# Designing an antibody Fv against a DUF4404 family protein

The target is a DUF4404 family protein from Alcaligenaceae: MTIVKSDGGIVDACAEQAALLSKRAHKEALSGAALDAEVAALLDGFRQQIGRSGSDVEPEDVTRKLATRLRLYADTLYDEMPEAKEVLLRLAEGVERQEA

The starting Fv, numbered sequentially along each chain: VH: EVQLVESGGGLVQPGGSLRLSCAASGYTSGLYTSNWVRQAPGKGLEWMGWIDTYDGRTIYADSVKGRFTFSLDTSKSTAYLQMNSLRAEDTAVYYCARTFPNRGSLYWGQGTLVTVSS VL: DIQMTQSPSSLSASVGDRVTITCKASQNIYDLLAWYQQKPGKAPKALIYSASSLHSGVPYRFSGSGSGTDFTLTISSLQPEDFATYYCQQGLSKLLTFGQGTKVEIK

Predicted structure:
Amino acid sequence: MTIVKSDGGIVDACAEQAALLSKRAHKEALSGAALDAEVAALLDGFRQQIGRSGSDVEPEDVTRKLATRLRLYADTLYDEMPEAKEVLLRLAEGVERQEA
Amino acid sequence: EVQLVESGGGLVQPGGSLRLSCAASGYTSGLYTSNWVRQAPGKGLEWMGWIDTYDGRTIYADSVKGRFTFSLDTSKSTAYLQMNSLRAEDTAVYYCARTFPNRGSLYWGQGTLVTVSS
Amino acid sequence: DIQMTQSPSSLSASVGDRVTITCKASQNIYDLLAWYQQKPGKAPKALIYSASSLHSGVPYRFSGSGSGTDFTLTISSLQPEDFATYYCQQGLSKLLTFGQGTKVEIK
Repeated sequence: MTIVKSDGGIVDACAEQAALLSKRAHKEALSGAALDAEVAALLDGFRQQIGRSGSDVEPEDVTRKLATRLRLYADTLYDEMPEAKEVLLRLAEGVERQEA
Repeated sequence: EVQLVESGGGLVQPGGSLRLSCAASGYTSGLYTSNWVRQAPGKGLEWMGWIDTYDGRTIYADSVKGRFTFSLDTSKSTAYLQMNSLRAEDTAVYYCARTFPNRGSLYWGQGTLVTVSS
Repeated sequence: DIQMTQSPSSLSASVGDRVTITCKASQNIYDLLAWYQQKPGKAPKALIYSASSLHSGVPYRFSGSGSGTDFTLTISSLQPEDFATYYCQQGLSKLLTFGQGTKVEIK
């Protein structure tokens, strides 16, 4: 039984990028189209990172872990920061749709 | 190459106060918190709390809440730990660490000894 | 608070041995678990993040596994420099609690 699979740190790297955007959005008051563009660009970057060659895990497993991590950050680390939480949840939803 | 250097430790009487410094050199990209961790002689690591260097939020462990205060001077790249109403059980080596949400406490200082004794 | 319990509290082993240390969380922490090594008189050193990912520069004889509540640090072939105390730490909550430590001693 293989329970833990290495993704080479993709989930951790993407989650860090997501957290950074979420806190930037709060600090710089990003909203509207500017925020939408940043979210879209980040989701595209996630798709590219998840799809890179040499992965030891299935892309859908990486996608699910990333979405879970982003929702956990929203519910724990940033639960009292509404702007950051909203961005993380938007990113999690985008990842879950596999349109990211 | 982030380097963290604690200073300000020493001998202090019960009920006294002491301020520790954690000076950083080098750049850290990404999100991190400045954490304080102490270790009583012969004991394990005790996480004391953190201050978020990006948004200023603070979280304190119950054992130090109300007596200890974290602060930052970003112009000096220095985090501070103000300790008040010190007790014998506060005797420990005090570490500062930079902690990343995904990657844990990656950078640590060398520690500074605080001894609380009559 | 999330309590982290390590087993064993200490162990004796010889160079070349396979060493396994466990860490149990009082609730589901997913894979948000880090491992540290500390030698006497030194600051802790980060080994593993996210349960199984090695930090840069950490020898491949170190590995981590587990998710949920049960986690394991394994040293596949113990070296003289590996005699130290090892700590786990959960990263799920804002209160970043450590385990009580596992001391690995030369036999």

Every structure and effect on binding here is a computed prediction, not a measured result.

1. With methionine in place of heavy Asn102 and tyrosine in place of light Leu32, the binder is predicted to grip far less tightly. Asn102, in CDR-H3, hydrogen-bonds to the backbone of target Asp12, which methionine's side chain cannot do, while Leu32 rests against target Arg69. The variant has no reliable pose, so the cause is uncertain.

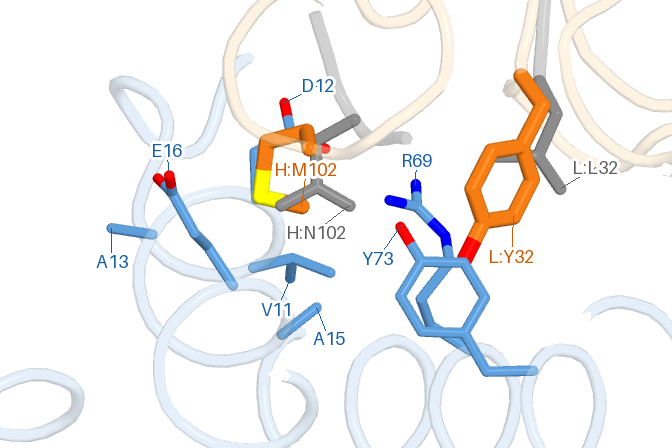
Methionine at heavy 102 and tyrosine at light 32 near target Asp12, Arg69 and Tyr73, with old side chains gray, new ones orange and target residues blue. These views use one predicted model apiece and draw its polar contacts as dashes; some don't hold up in repeat predictions, and the text doesn't count them.

2. The complex with asparagine in place of light Asp31 and tyrosine in place of light Leu32 is modelled as much weaker than the starting one. Asparagine lacks the charge behind Asp31's salt bridges to target Lys65 and Arg69, though the bulky tyrosine could also be responsible.

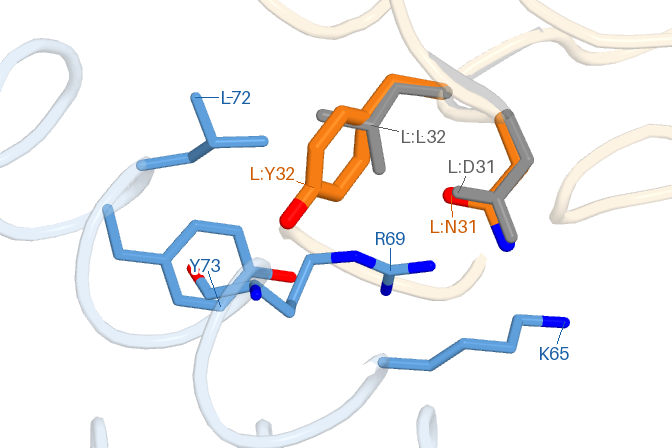
Asparagine at light 31 and tyrosine at light 32 beside target Lys65 and Arg69.

3. Aspartate in place of heavy Tyr54, with histidine in place of light Lys94, is expected to weaken binding sharply. Tyr54, in CDR-H2, lies against target Lys23 and Lys27. Lys94, in CDR-L3, pairs with target Asp79 and Glu80, and a shorter, mostly neutral histidine probably cannot do the same.

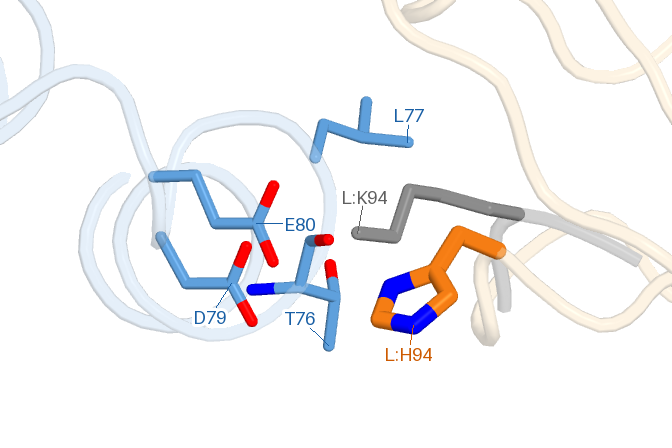
Histidine at light 94 near target Asp79 and Glu80.

4. Introduced together, lysine in place of heavy Asn102 and phenylalanine in place of light Tyr30 are a major predicted setback. Phenylalanine keeps the ring that meets target Thr68 and Leu72. The long, charged lysine may fit poorly where asparagine touches target Asp12 and Tyr73, but no dependable pose shows this.

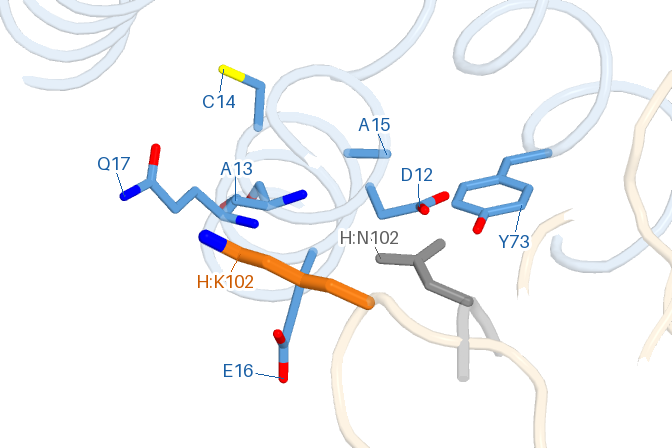
Lysine at heavy 102 among target Asp12, Glu16 and Tyr73.

5. The form with aspartate in place of heavy Asn102 and valine in place of light Tyr30 is predicted to hold the target far more loosely. Aspartate brings negative charge toward target Asp12, while valine may be too short to cover target Thr68 and Leu72.

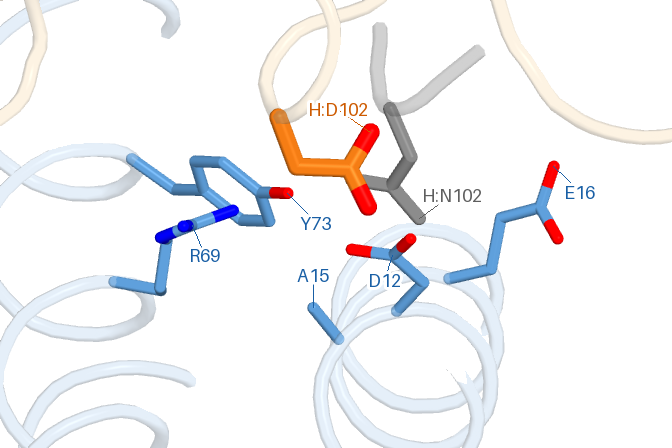
Aspartate at heavy 102 near target Asp12, Arg69 and Tyr73.

6. With tyrosine in place of heavy Asp55 and methionine in place of heavy Arg103, the computed complex is much weaker. Asp55 only grazes target Lys23 and Met81, but Arg103 forms a salt bridge with target Glu16 that methionine cannot reproduce. Either change could account for the drop.

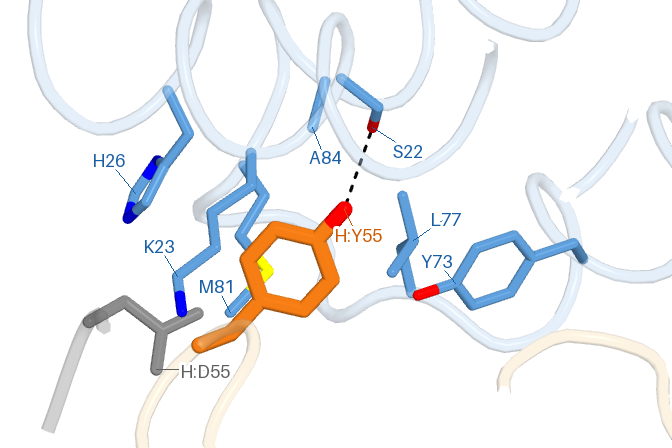
Tyrosine at heavy 55 near target Lys23 and Met81.

7. Phenylalanine in place of heavy Asp55, with histidine in place of light Ser52, is expected to reduce binding greatly. Both original residues are peripheral, with Ser52 just brushing target Val4, so their contacts do not explain the result. Rings may be too large here, or the charge near target Lys23 may matter.

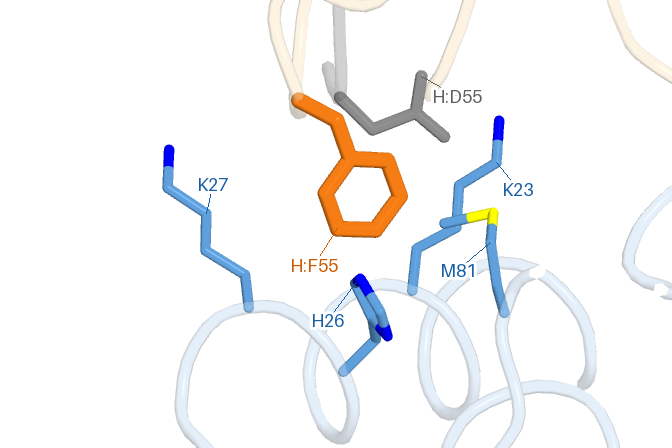
Phenylalanine at heavy 55 near target Lys23, Lys27 and Met81.

8. Aspartate in place of heavy Asn102 and phenylalanine in place of light Leu32 make a roughly neutral pair for predicted binding. Aspartate gains a salt bridge to target Arg69 and a hydrogen bond to target Tyr73, but sits close to the like-charged target Asp12. Phenylalanine leans on Arg69 as leucine did. The pose shifts, adding heavy-chain contacts while breaking the links from light Asp31 to target Lys65 and light Ser50 to target Asp12. Gains and losses seem to cancel, and the starting sequence remains the working design.

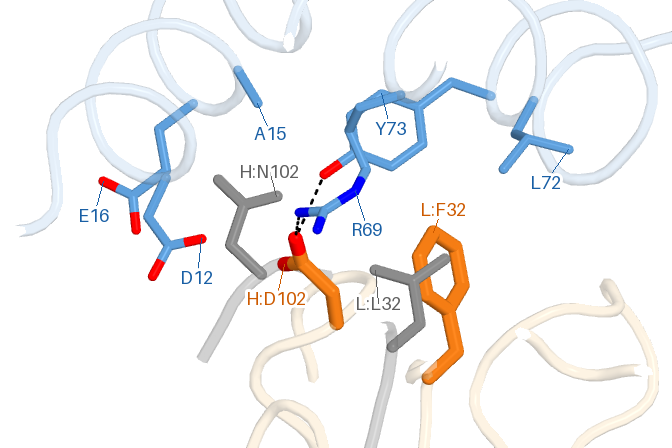
Aspartate at heavy 102 and phenylalanine at light 32 around target Asp12, Arg69 and Tyr73.

9. With arginine in place of heavy Tyr54 and threonine in place of light Tyr30, the predicted grip is far weaker. Arginine would face the positive target residues Lys23 and Lys27, and threonine gives up the ring against target Leu72. No trustworthy pose emerges to separate these explanations.

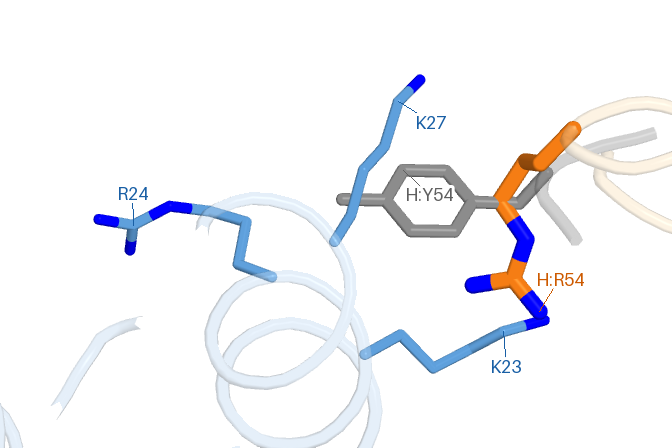
Arginine at heavy 54 near target Lys23, Arg24 and Lys27.

10. The complex with histidine in place of light Leu92 and glycine in place of light Lys94 is modelled as much weaker than the working design's. Leu92 offers a hydrophobic surface to target Leu72, which polar histidine may match poorly. Glycine removes the side chain that reaches target Leu77, Asp79 and Glu80.

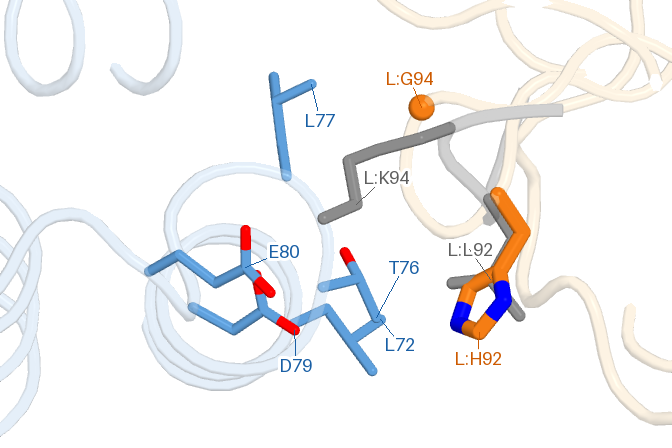
Histidine at light 92 and glycine at light 94 along target Leu72, Leu77, Asp79 and Glu80.

11. Lysine in place of both heavy Gly30 and light Ser50 is expected to weaken binding severely. Gly30 has no stable target contact, while Ser50, in CDR-L2, hydrogen-bonds to target Asp12. Lysine might suit that acid, but its length and the nearby target Arg69 could count against it.

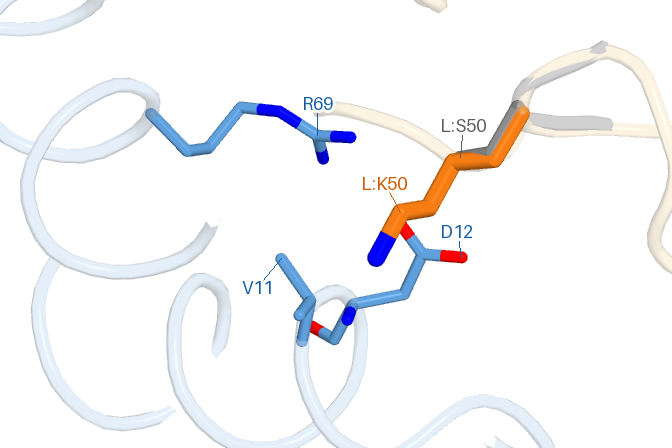
Lysine at light 50 near target Asp12 and Arg69.

12. Introduced into this binder, leucine in place of heavy Pro101 and serine in place of light Gly91 are a predicted improvement. Proline hardly reaches target Tyr73 and Leu77, whereas leucine settles against the Tyr73 ring. Neither residue at light 91 contacts the target consistently. Better hydrophobic packing is a plausible reason, although serine could help indirectly. Both changes enter the working design.

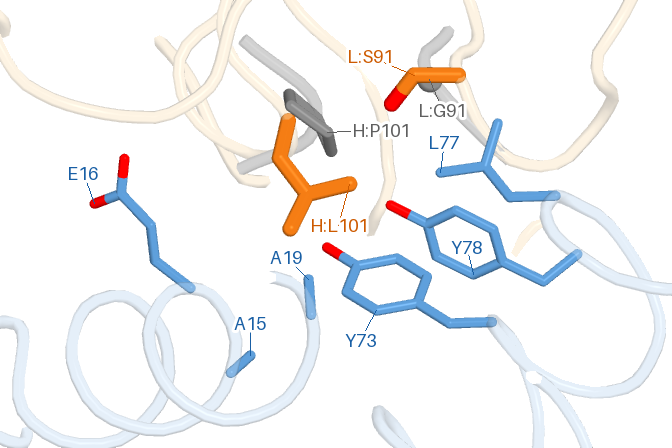
Leucine at heavy 101 and serine at light 91, with target Glu16, Tyr73 and Leu77.

13. With isoleucine in place of heavy Leu31 and lysine in place of heavy Tyr54, the binder is predicted to grip far less tightly. Leu31, in CDR-H1, nestles against target Ala19, Leu20 and Lys23, where isoleucine's branching may fit badly. Tyr54 now spans target Leu20, Lys23, Arg24 and Lys27, a basic patch likely to repel lysine.

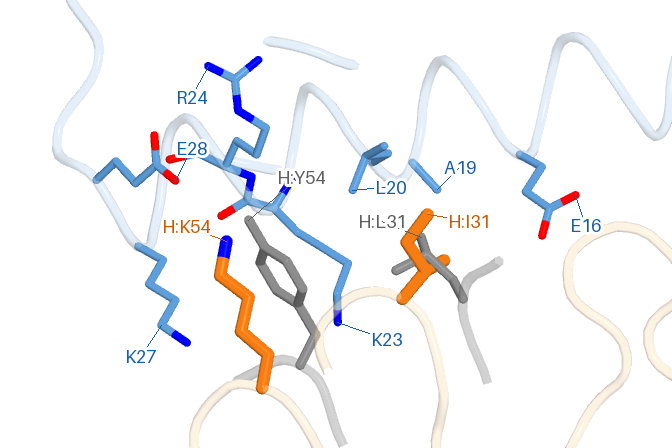
Isoleucine at heavy 31 and lysine at heavy 54 facing target Leu20, Lys23, Arg24 and Lys27.

14. With methionine in place of light Ser50 and isoleucine in place of light Lys94, the modelled complex is much weaker. Ser50 now makes only glancing contact with target Asp12 and Arg69. Isoleucine could still touch target Leu77 but cannot pair with target Asp79 or Glu80, so lost charge is again a suspect.

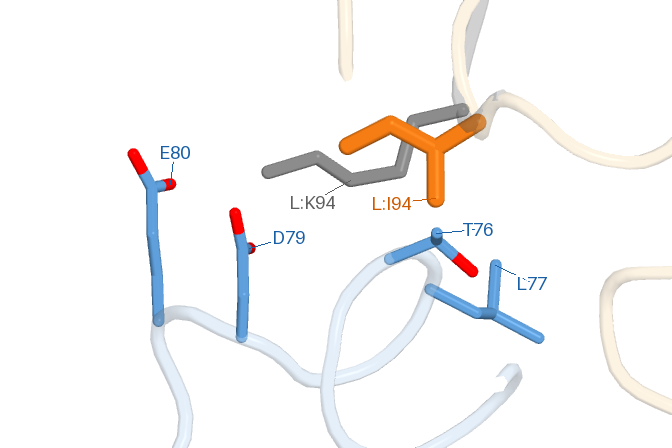
Isoleucine at light 94 near target Leu77, Asp79 and Glu80.

15. Phenylalanine in place of both heavy Leu31 and heavy Asp52 is expected to cut binding steeply. This removes Asp52's salt bridge to target Lys23 and may crowd the helix that Leu31 rests on, though the variant cannot be placed with confidence.

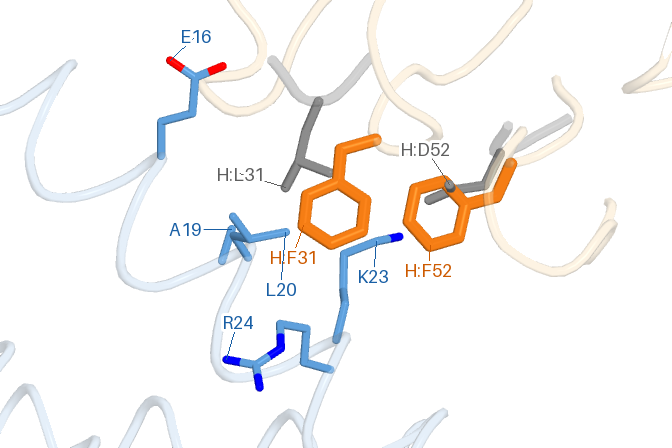
Phenylalanines at heavy 31 and 52 near target Leu20 and Lys23.

16. Glutamate in place of heavy Tyr54 and phenylalanine in place of light Tyr30 together improve predicted binding. Glutamate trades tyrosine's broad packing for a salt bridge with target Lys27, while phenylalanine keeps the contacts with target Thr68 and Leu72. Elsewhere, heavy Gly30 gains a backbone hydrogen bond to target Lys23 and heavy Phe100 meets target Glu16. Heavy Asn102 loses its hold on the backbone of target Asp12, and light Asp31 its bridge to target Lys65. Charge matching may explain the gain. Aspartate at heavy 54 fared badly, but it is shorter and came with the loss of light Lys94. Both changes are kept.

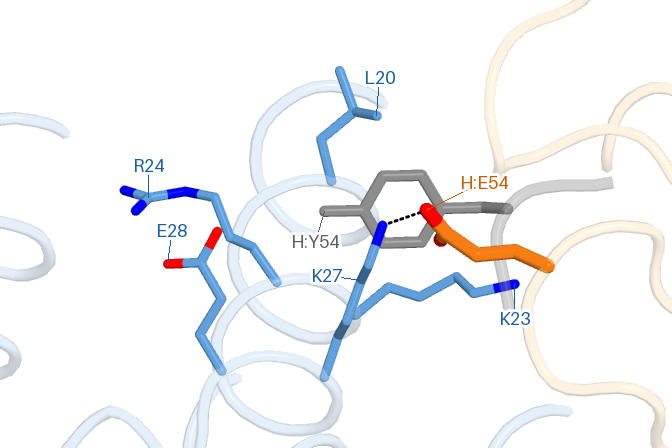
Glutamate at heavy 54 beside target Lys23, Arg24 and Lys27.

The best design carries heavy Glu54 and Leu101 with light Phe30 and Ser91, and is predicted to bind far better than the start: VH: EVQLVESGGGLVQPGGSLRLSCAASGYTSGLYTSNWVRQAPGKGLEWMGWIDTEDGRTIYADSVKGRFTFSLDTSKSTAYLQMNSLRAEDTAVYYCARTFLNRGSLYWGQGTLVTVSS VL: DIQMTQSPSSLSASVGDRVTITCKASQNIFDLLAWYQQKPGKAPKALIYSASSLHSGVPYRFSGSGSGTDFTLTISSLQPEDFATYYCQQSLSKLLTFGQGTKVEIK

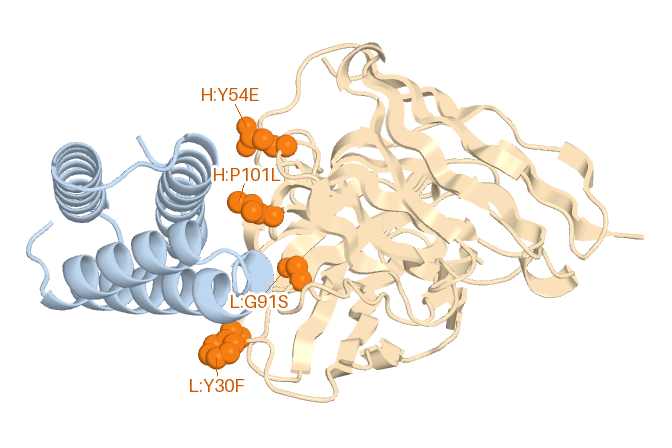
The final complex, with the target pale blue, the binder pale orange and the changed side chains as orange spheres.

The predictions favor matching this target's charges patch by patch, though every change came in a pair and individual roles remain inferences. Acids at heavy 52, 54 and 55 meet target Lys23 and Lys27, and light Asp31 meets target Arg69. In the other direction, heavy Arg103 pairs with target Glu16 and light Lys94 with target Asp79.

Between these charges, the favored side chains are hydrophobic: leucines at heavy 31 against target Ala19 and Leu20, at heavy 101 against target Tyr73, and at light 92 against target Leu72, plus an aromatic ring at light 30. Small polar residues suit heavy 102 and light 50, near target Asp12.

The modelled results argue against positive charge at heavy 54, long side chains at heavy 102 or light 50, rings at heavy 55, small residues at light 30, and giving up light Lys94. Phenylalanine at light 32 appears tolerable, while tyrosine there occurs only in variants predicted to bind much more weakly.